User: A glutamate sits on a loop beside a patch of hydrophobic residues in my target, ribonuclease P protein subunit p29 from Phlebotominae. What suits a nanobody at this site?

Target sequence: MSSKHFICQRKGVSLDDAEMLHDLWSQYAEGFLKQHNINEDNVKSRSDLKDIVQKMELIGAKIEIKKAKCSSIVGTRGIIIMDSKNMLTLVNLAGRVIHLPKIDCVFEMSIGNLTLLVFGKFLTMRIADRCVKTYKNVLSHEL

Starting nanobody: QVQLQESGGGLVQPGGSLRLSCAASGTTVSINLMGWYRQAPGKERELVASIWPTGTPFYAESVEGRFTISRDNVKNTLYLQMNSLKPEDTAMYYCRDFSRGSWGQGTQVTVSS

Computed backbone of the complex, before any changes:
């Protein structure tokens, strides 16, 4: 049986399209971190990191699913193409669309040399009101 | 179903201005990553500008400072204000909804003396 869960429908977004979206997002994300003076030397000590990252755009982010209700999608890597109230939509490395419920997932997101562990349950609102939290065992800081 | 309808193209002299519009239905421009592409004859489509849900814009280097992407959330419409137009800007301009993977039919912009 297919190992692809939460695939609903192709929408004409190819993997090449998603990679272009990721390139745009990467420029945004690096500028965003620079604007807030966030880097690998100070990320653990930033008390304001949660507030800053909660306003961060996710469309275009490249992620790896670390935890999900549907265990068969754990380890899936993809590029976020939609960020709705309750769902993330990704294009995975095979070019397939995956819908990921936010409430039950944890994913890694890499920006340059930083790796952020993001809890989907804190993203169940529109971008302007979001909070992000990281695991204790990754870093002793909130994301 | 998503429908994107561009308008506002035309013939203009170098240094002139045009404002492109993209009326959207079946999608909401304020919550998706939206953008404008262009394609000159015999060339590949290239990204011109995009706008994130927060309103953050990005521009291709060739148009930065001359073009402005914006949107009207009440009219559900995406705009591209094009100033200081050059012959090199001549192309078919397409609206795109990146999140839905949808394209408009295009509107022609021709810049010639």

Reply: That glutamate is target E57, and the patch includes L21, L24 and I59. Initially, binder L33, W52, P53 and F98 cover the patch, binder T54 hydrogen-bonds to E57, and binder R96 forms a salt bridge with target D17. Numbering is sequential, not an antibody scheme. None of these nanobodies has been made or assayed, so all structures and outcomes are predictions.

User: What do W52K and P53H do in CDR2?

Reply: They are predicted to diminish binding greatly. In the parent sequence, the best so far, W52 rests against target L24 and E57, and P53 against target I59. This design has no reliable placement. Losing hydrophobic cover may matter, but neither replacement can be blamed alone, and both are dropped.

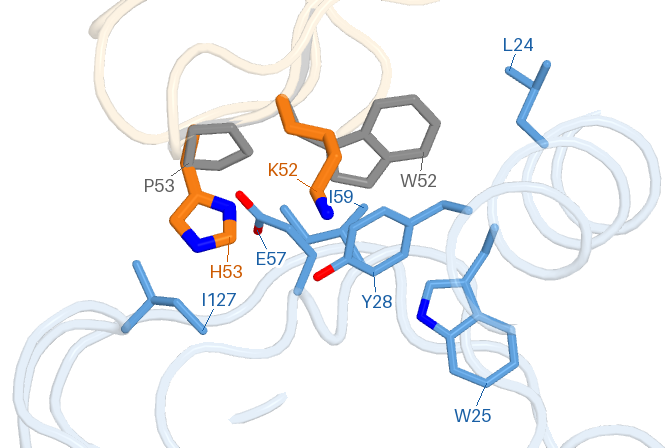
W52K and P53H on the earlier pose, with old side chains gray, new ones orange, and target residues including L24, E57 and I59 blue. The close-ups each come from a single predicted structure, whose polar contacts are dashed; the text counts only contacts that most of the models share.

User: How about I31L with F98I?

Reply: The pair is predicted to be strongly deleterious. Binder I31 in CDR1 only grazes target I59 and R126, while F98 in CDR3 lies against target L21. The new binding geometry is too uncertain to reveal a cause, and the parent sequence stays.

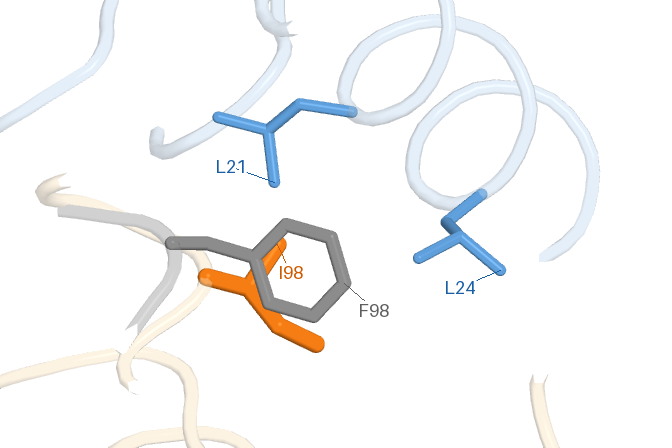
F98I beside target L21 and L24.

User: And S50Y in CDR2?

Reply: The modelled interface improves. Serine hardly reaches target L24, whereas tyrosine packs against it. Burying that leucine plausibly outweighs the contacts that binder Y37, L47 and F58 lose with target M20, L24 and Q27, respectively. S50Y joins the parent sequence.

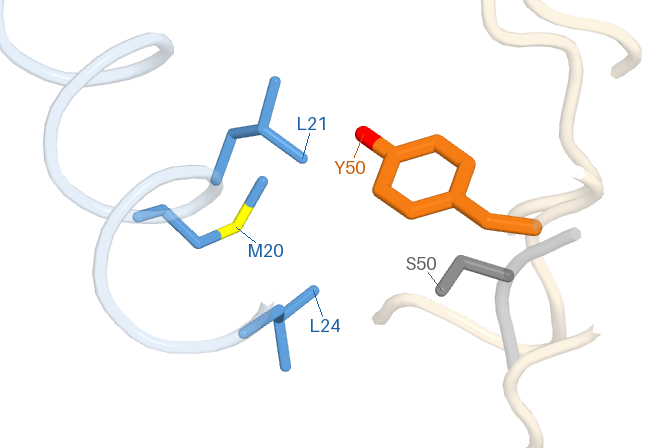
S50Y with target M20, L21 and L24.

User: What follows from L33F and G101L?

Reply: They are predicted to destabilize the complex severely. Binder L33 in CDR1 nestles against target L21 and I59, and G101 in CDR3 skims target G12 and V13. Either larger side chain might crowd the interface, but without a dependable pose that is conjecture. Neither is kept.

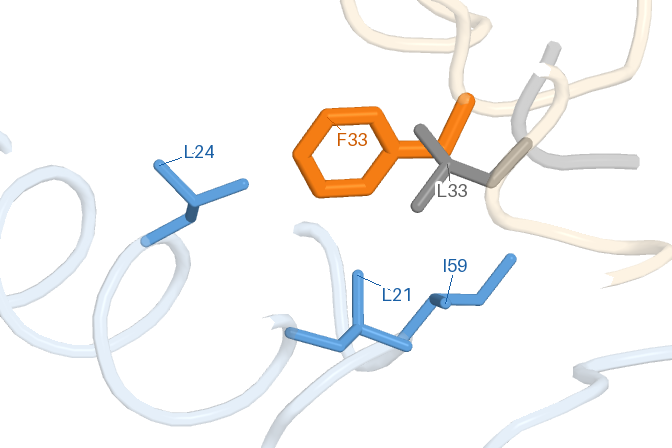
L33F near target L21, L24 and I59.

User: What about P57T in CDR2?

Reply: It is predicted to be beneficial and is carried forward. Neither residue makes a consistent target contact, although binder S99 gains one with target M82. Local contacts do not explain the gain; removing proline's backbone constraint may let the loop settle differently.

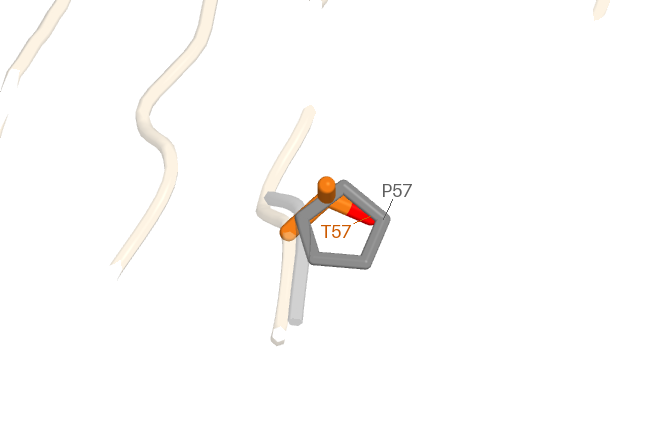
P57T, with no target residue close enough to draw.

User: How do F98L and S99T fare in CDR3?

Reply: The modelled interface deteriorates sharply. In the parent sequence, F98 contacts target V13, D17 and L21, while S99 touches target M82 and hydrogen-bonds to the backbone of target I81. No trustworthy pose emerges to show what survives, and the design is discarded.

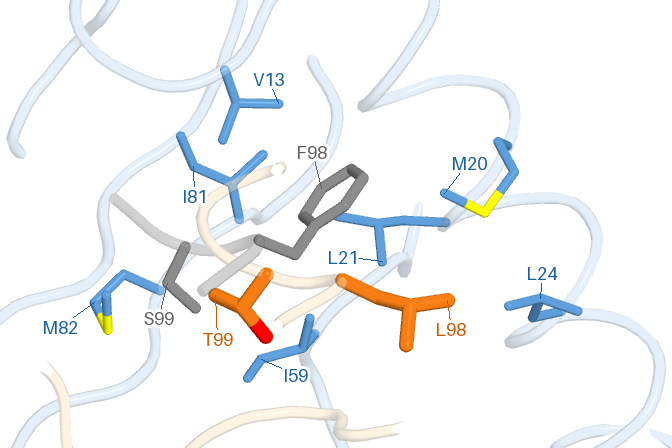
F98L and S99T among target V13, L21, I81 and M82.

User: And S99T alone?

Reply: It too is predicted to diminish binding greatly, so serine stays. Threonine still touches target M82 but loses the bond to I81, and binder R100 loses its contact with M82. In this pose, the added methyl group may keep the hydroxyl from lining up with the target backbone.

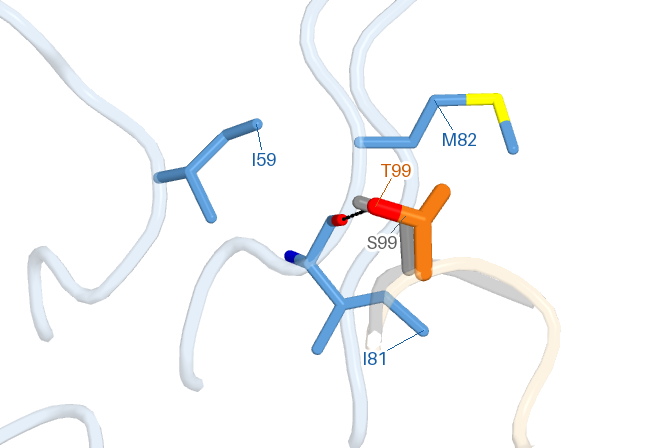
S99T beside target I59, I81 and M82.

User: What happens with W52V and F98L?

Reply: Together they are predicted to boost binding, and both enter the parent sequence. Binder V52 retains packing on target E57 and I59, giving up tryptophan's contact with L21 and its hydrogen bond to the I59 backbone. Binder L98 keeps target D17 and L21 but leaves V13.

The pose shifts: framework Y37 hydrogen-bonds to target D17, and both Y37 and framework L47 meet target M20. Meanwhile binder P53 leaves target I59, and binder T54 loses its packing and backbone bond with E57. The smaller side chains may let the framework approach, though their contributions cannot be separated.

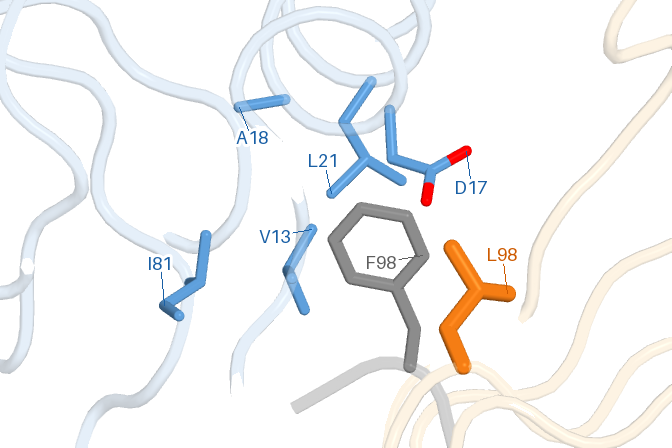
F98L with target V13, D17 and L21.

User: What about Y50S with V52F?

Reply: This design is predicted to be strongly deleterious and is set aside. Binder Y50 packs against target L21 and L24 and bonds to the I59 backbone, whereas serine merely brushes L24. Binder F52 touches target E57 but no longer I59. The nanobody moves, gaining contacts through its T54 and F58 but losing others, including the bond from its Y37 to target D17. Renewed bulk at 52 may contribute.

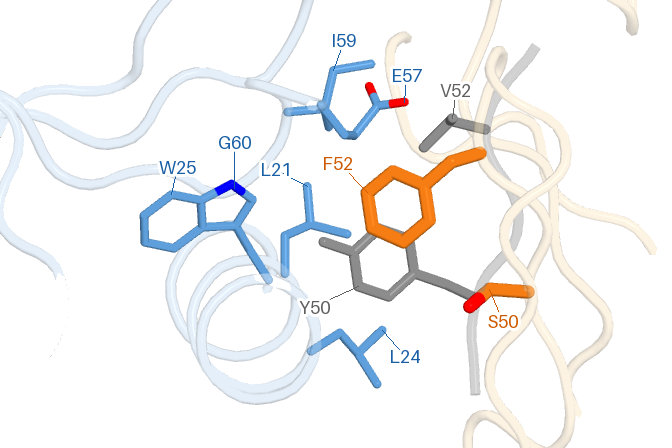
Y50S and V52F near target L21, L24, E57 and I59.

User: Does L98M change anything?

Reply: It is predicted to be neutral, so leucine remains. Methionine keeps the contact with target L21 and loses that with D17, suggesting that either side chain supplies enough hydrophobic cover.

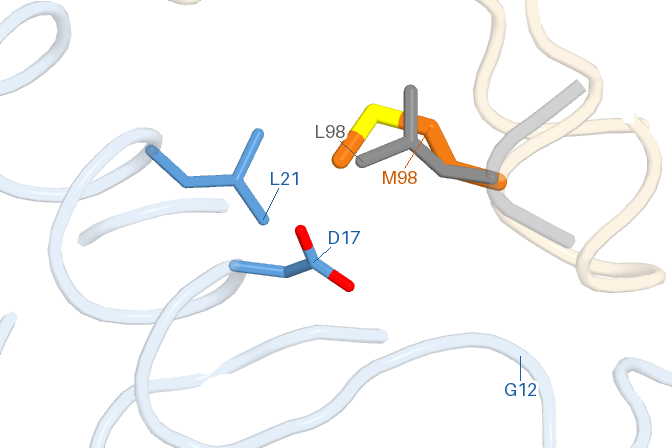
L98M beside target G12, D17 and L21.

User: And V52T?

Reply: This replacement is predicted to destabilize the complex. Threonine preserves packing on target E57 and I59 and adds a hydrogen bond to E57. Binder F58 gains target L24, but binder Y37 loses its bond to target D17. The new bond may not repay that loss and the cost of stripping water from a hydroxyl. Valine stays.

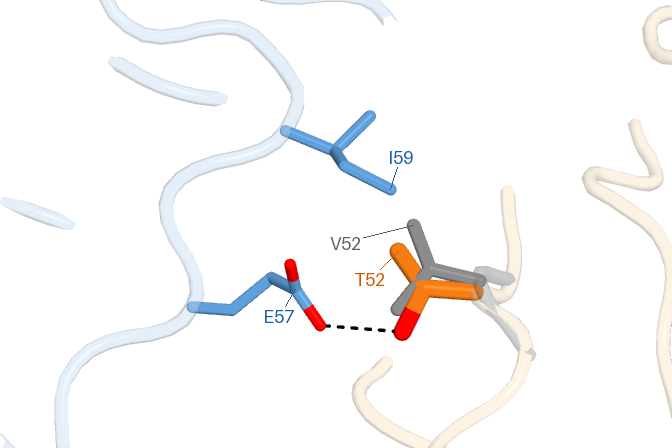
V52T with target E57 and I59.

User: How does Y50S do with F58L?

Reply: The combination is predicted to stabilize the complex and becomes the parent sequence. Serine gives up tyrosine's packing and its bond to target I59. Binder L58 in CDR2 keeps phenylalanine's contacts with target W25 and Y28 and trades E57 for L24. Binder T56 gains a hydrogen bond to target E57, while binder A60 leaves L24. Leucine may fit this hydrophobic helix face better, but F58L is not seen alone.

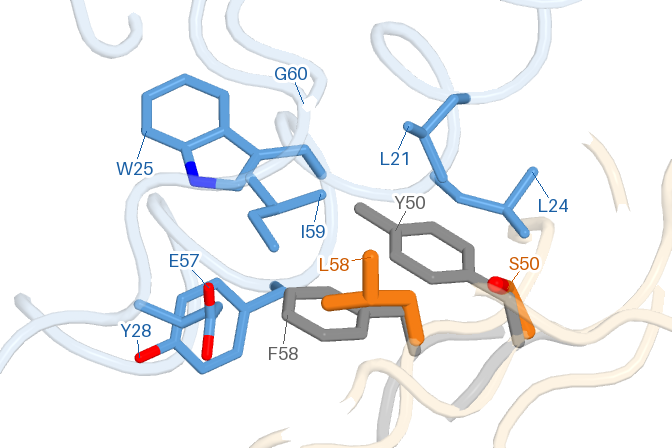
Y50S and F58L among target L24, W25, Y28 and E57.

User: What does S50R do?

Reply: The modelled interface deteriorates badly, so serine is retained. Arginine goes beyond serine's faint contacts to pack on target L21 and form a salt bridge with E57. However, the pose shifts, binder T54 and T56 lose their hydrogen bonds to E57, and T56 leaves target Y28. The charge pair apparently cannot replace the arrangement it disrupts.

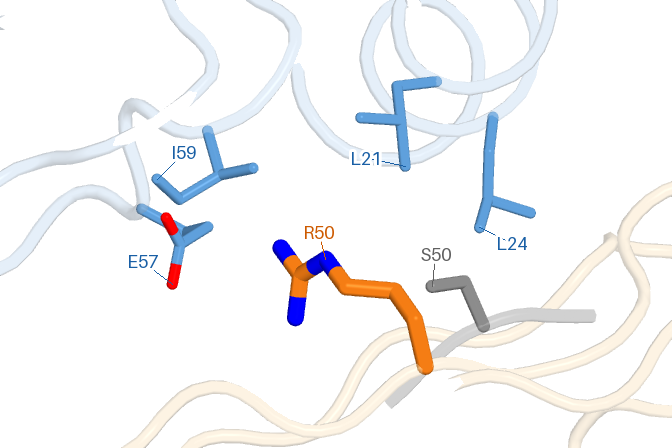
S50R near target L21, L24, E57 and I59.

User: And S99D?

Reply: Predicted binding is essentially unchanged, and the parent sequence stands. Binder S99 now lies against target R10, while aspartate only skims R10 through V13. With no bond to target I81 left to lose, this position seems more tolerant.

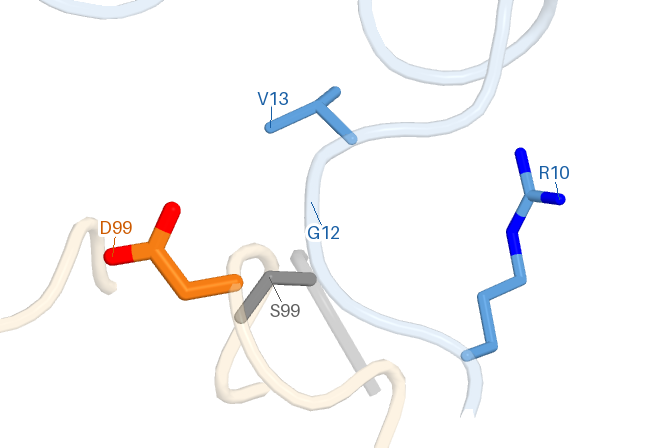
S99D beside target R10, G12 and V13.

User: What about L58Y with S99V?

Reply: They are predicted to diminish binding and are not adopted. Binder Y58 keeps leucine's partners and adds target L21, E57 and a hydrogen bond to the I59 backbone. Binder V99 touches target V13 instead of R10. Binder T56 loses its bond to E57, which may outweigh the additions, though either replacement could be responsible.

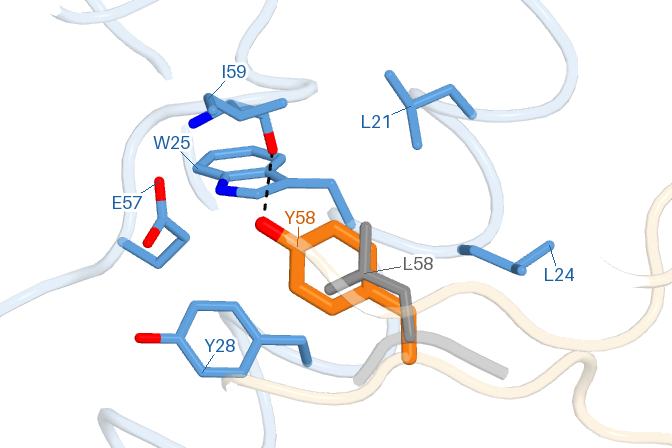
L58Y with target L24, W25, Y28, E57 and I59.

User: How does R100S in CDR3 fare?

Reply: It is predicted to be neutral. Arginine only just reaches target Q9 and R10, and serine makes no lasting contact, so little seems at stake, even though binder L33 loses target I59. Arginine stays.

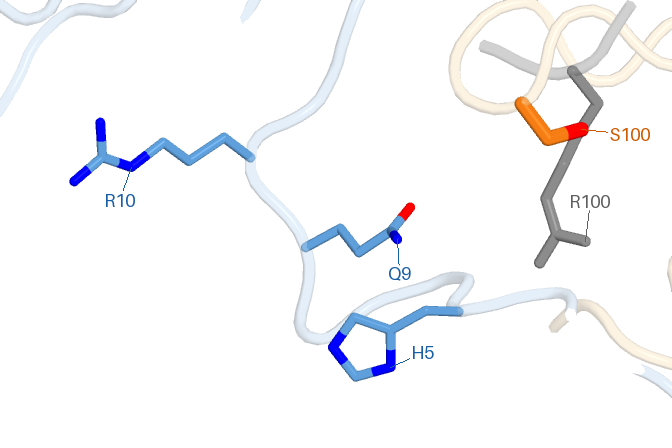
R100S near target H5, Q9 and R10.

User: Which design is best overall, and what does this target want?

Reply: The best carries W52V, P57T, F58L and F98L, with position 50 back to serine. It is predicted to bind far better than the start, with a confidently modelled interface.

Its sequence: QVQLQESGGGLVQPGGSLRLSCAASGTTVSINLMGWYRQAPGKERELVASIVPTGTTLYAESVEGRFTISRDNVKNTLYLQMNSLKPEDTAMYYCRDLSRGSWGQGTQVTVSS

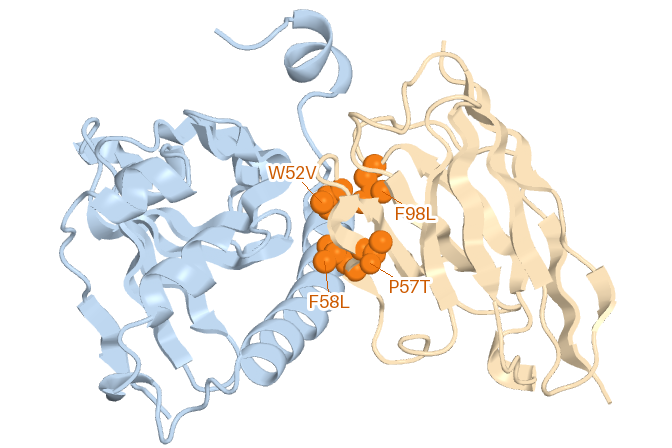
The final complex, with the target pale blue, the binder pale orange and side chains that differ from the start as orange spheres.

The predictions favor moderately sized aliphatic side chains at binder L33, L47, V52 and L58, covering target M20, L21, L24, W25, Y28 and I59. Leucine or methionine serves at binder 98, and threonine is preferred to proline at 57. Polar partners surround this core: binder Y37 and R96 engage target D17, binder T54 and T56 hydrogen-bond to target E57, and binder E61 and E64 meet target Q27.

They disfavor arginine at binder 50, threonine at 52, and threonine at 99 while serine there bonds to the target backbone. Introducing aromatics at 33, 52 or 58 also fares poorly, although only paired replacements show this. Above all, they favor covering the hydrophobic patch while preserving the bonds to target D17 and E57, rather than adding contacts at their expense.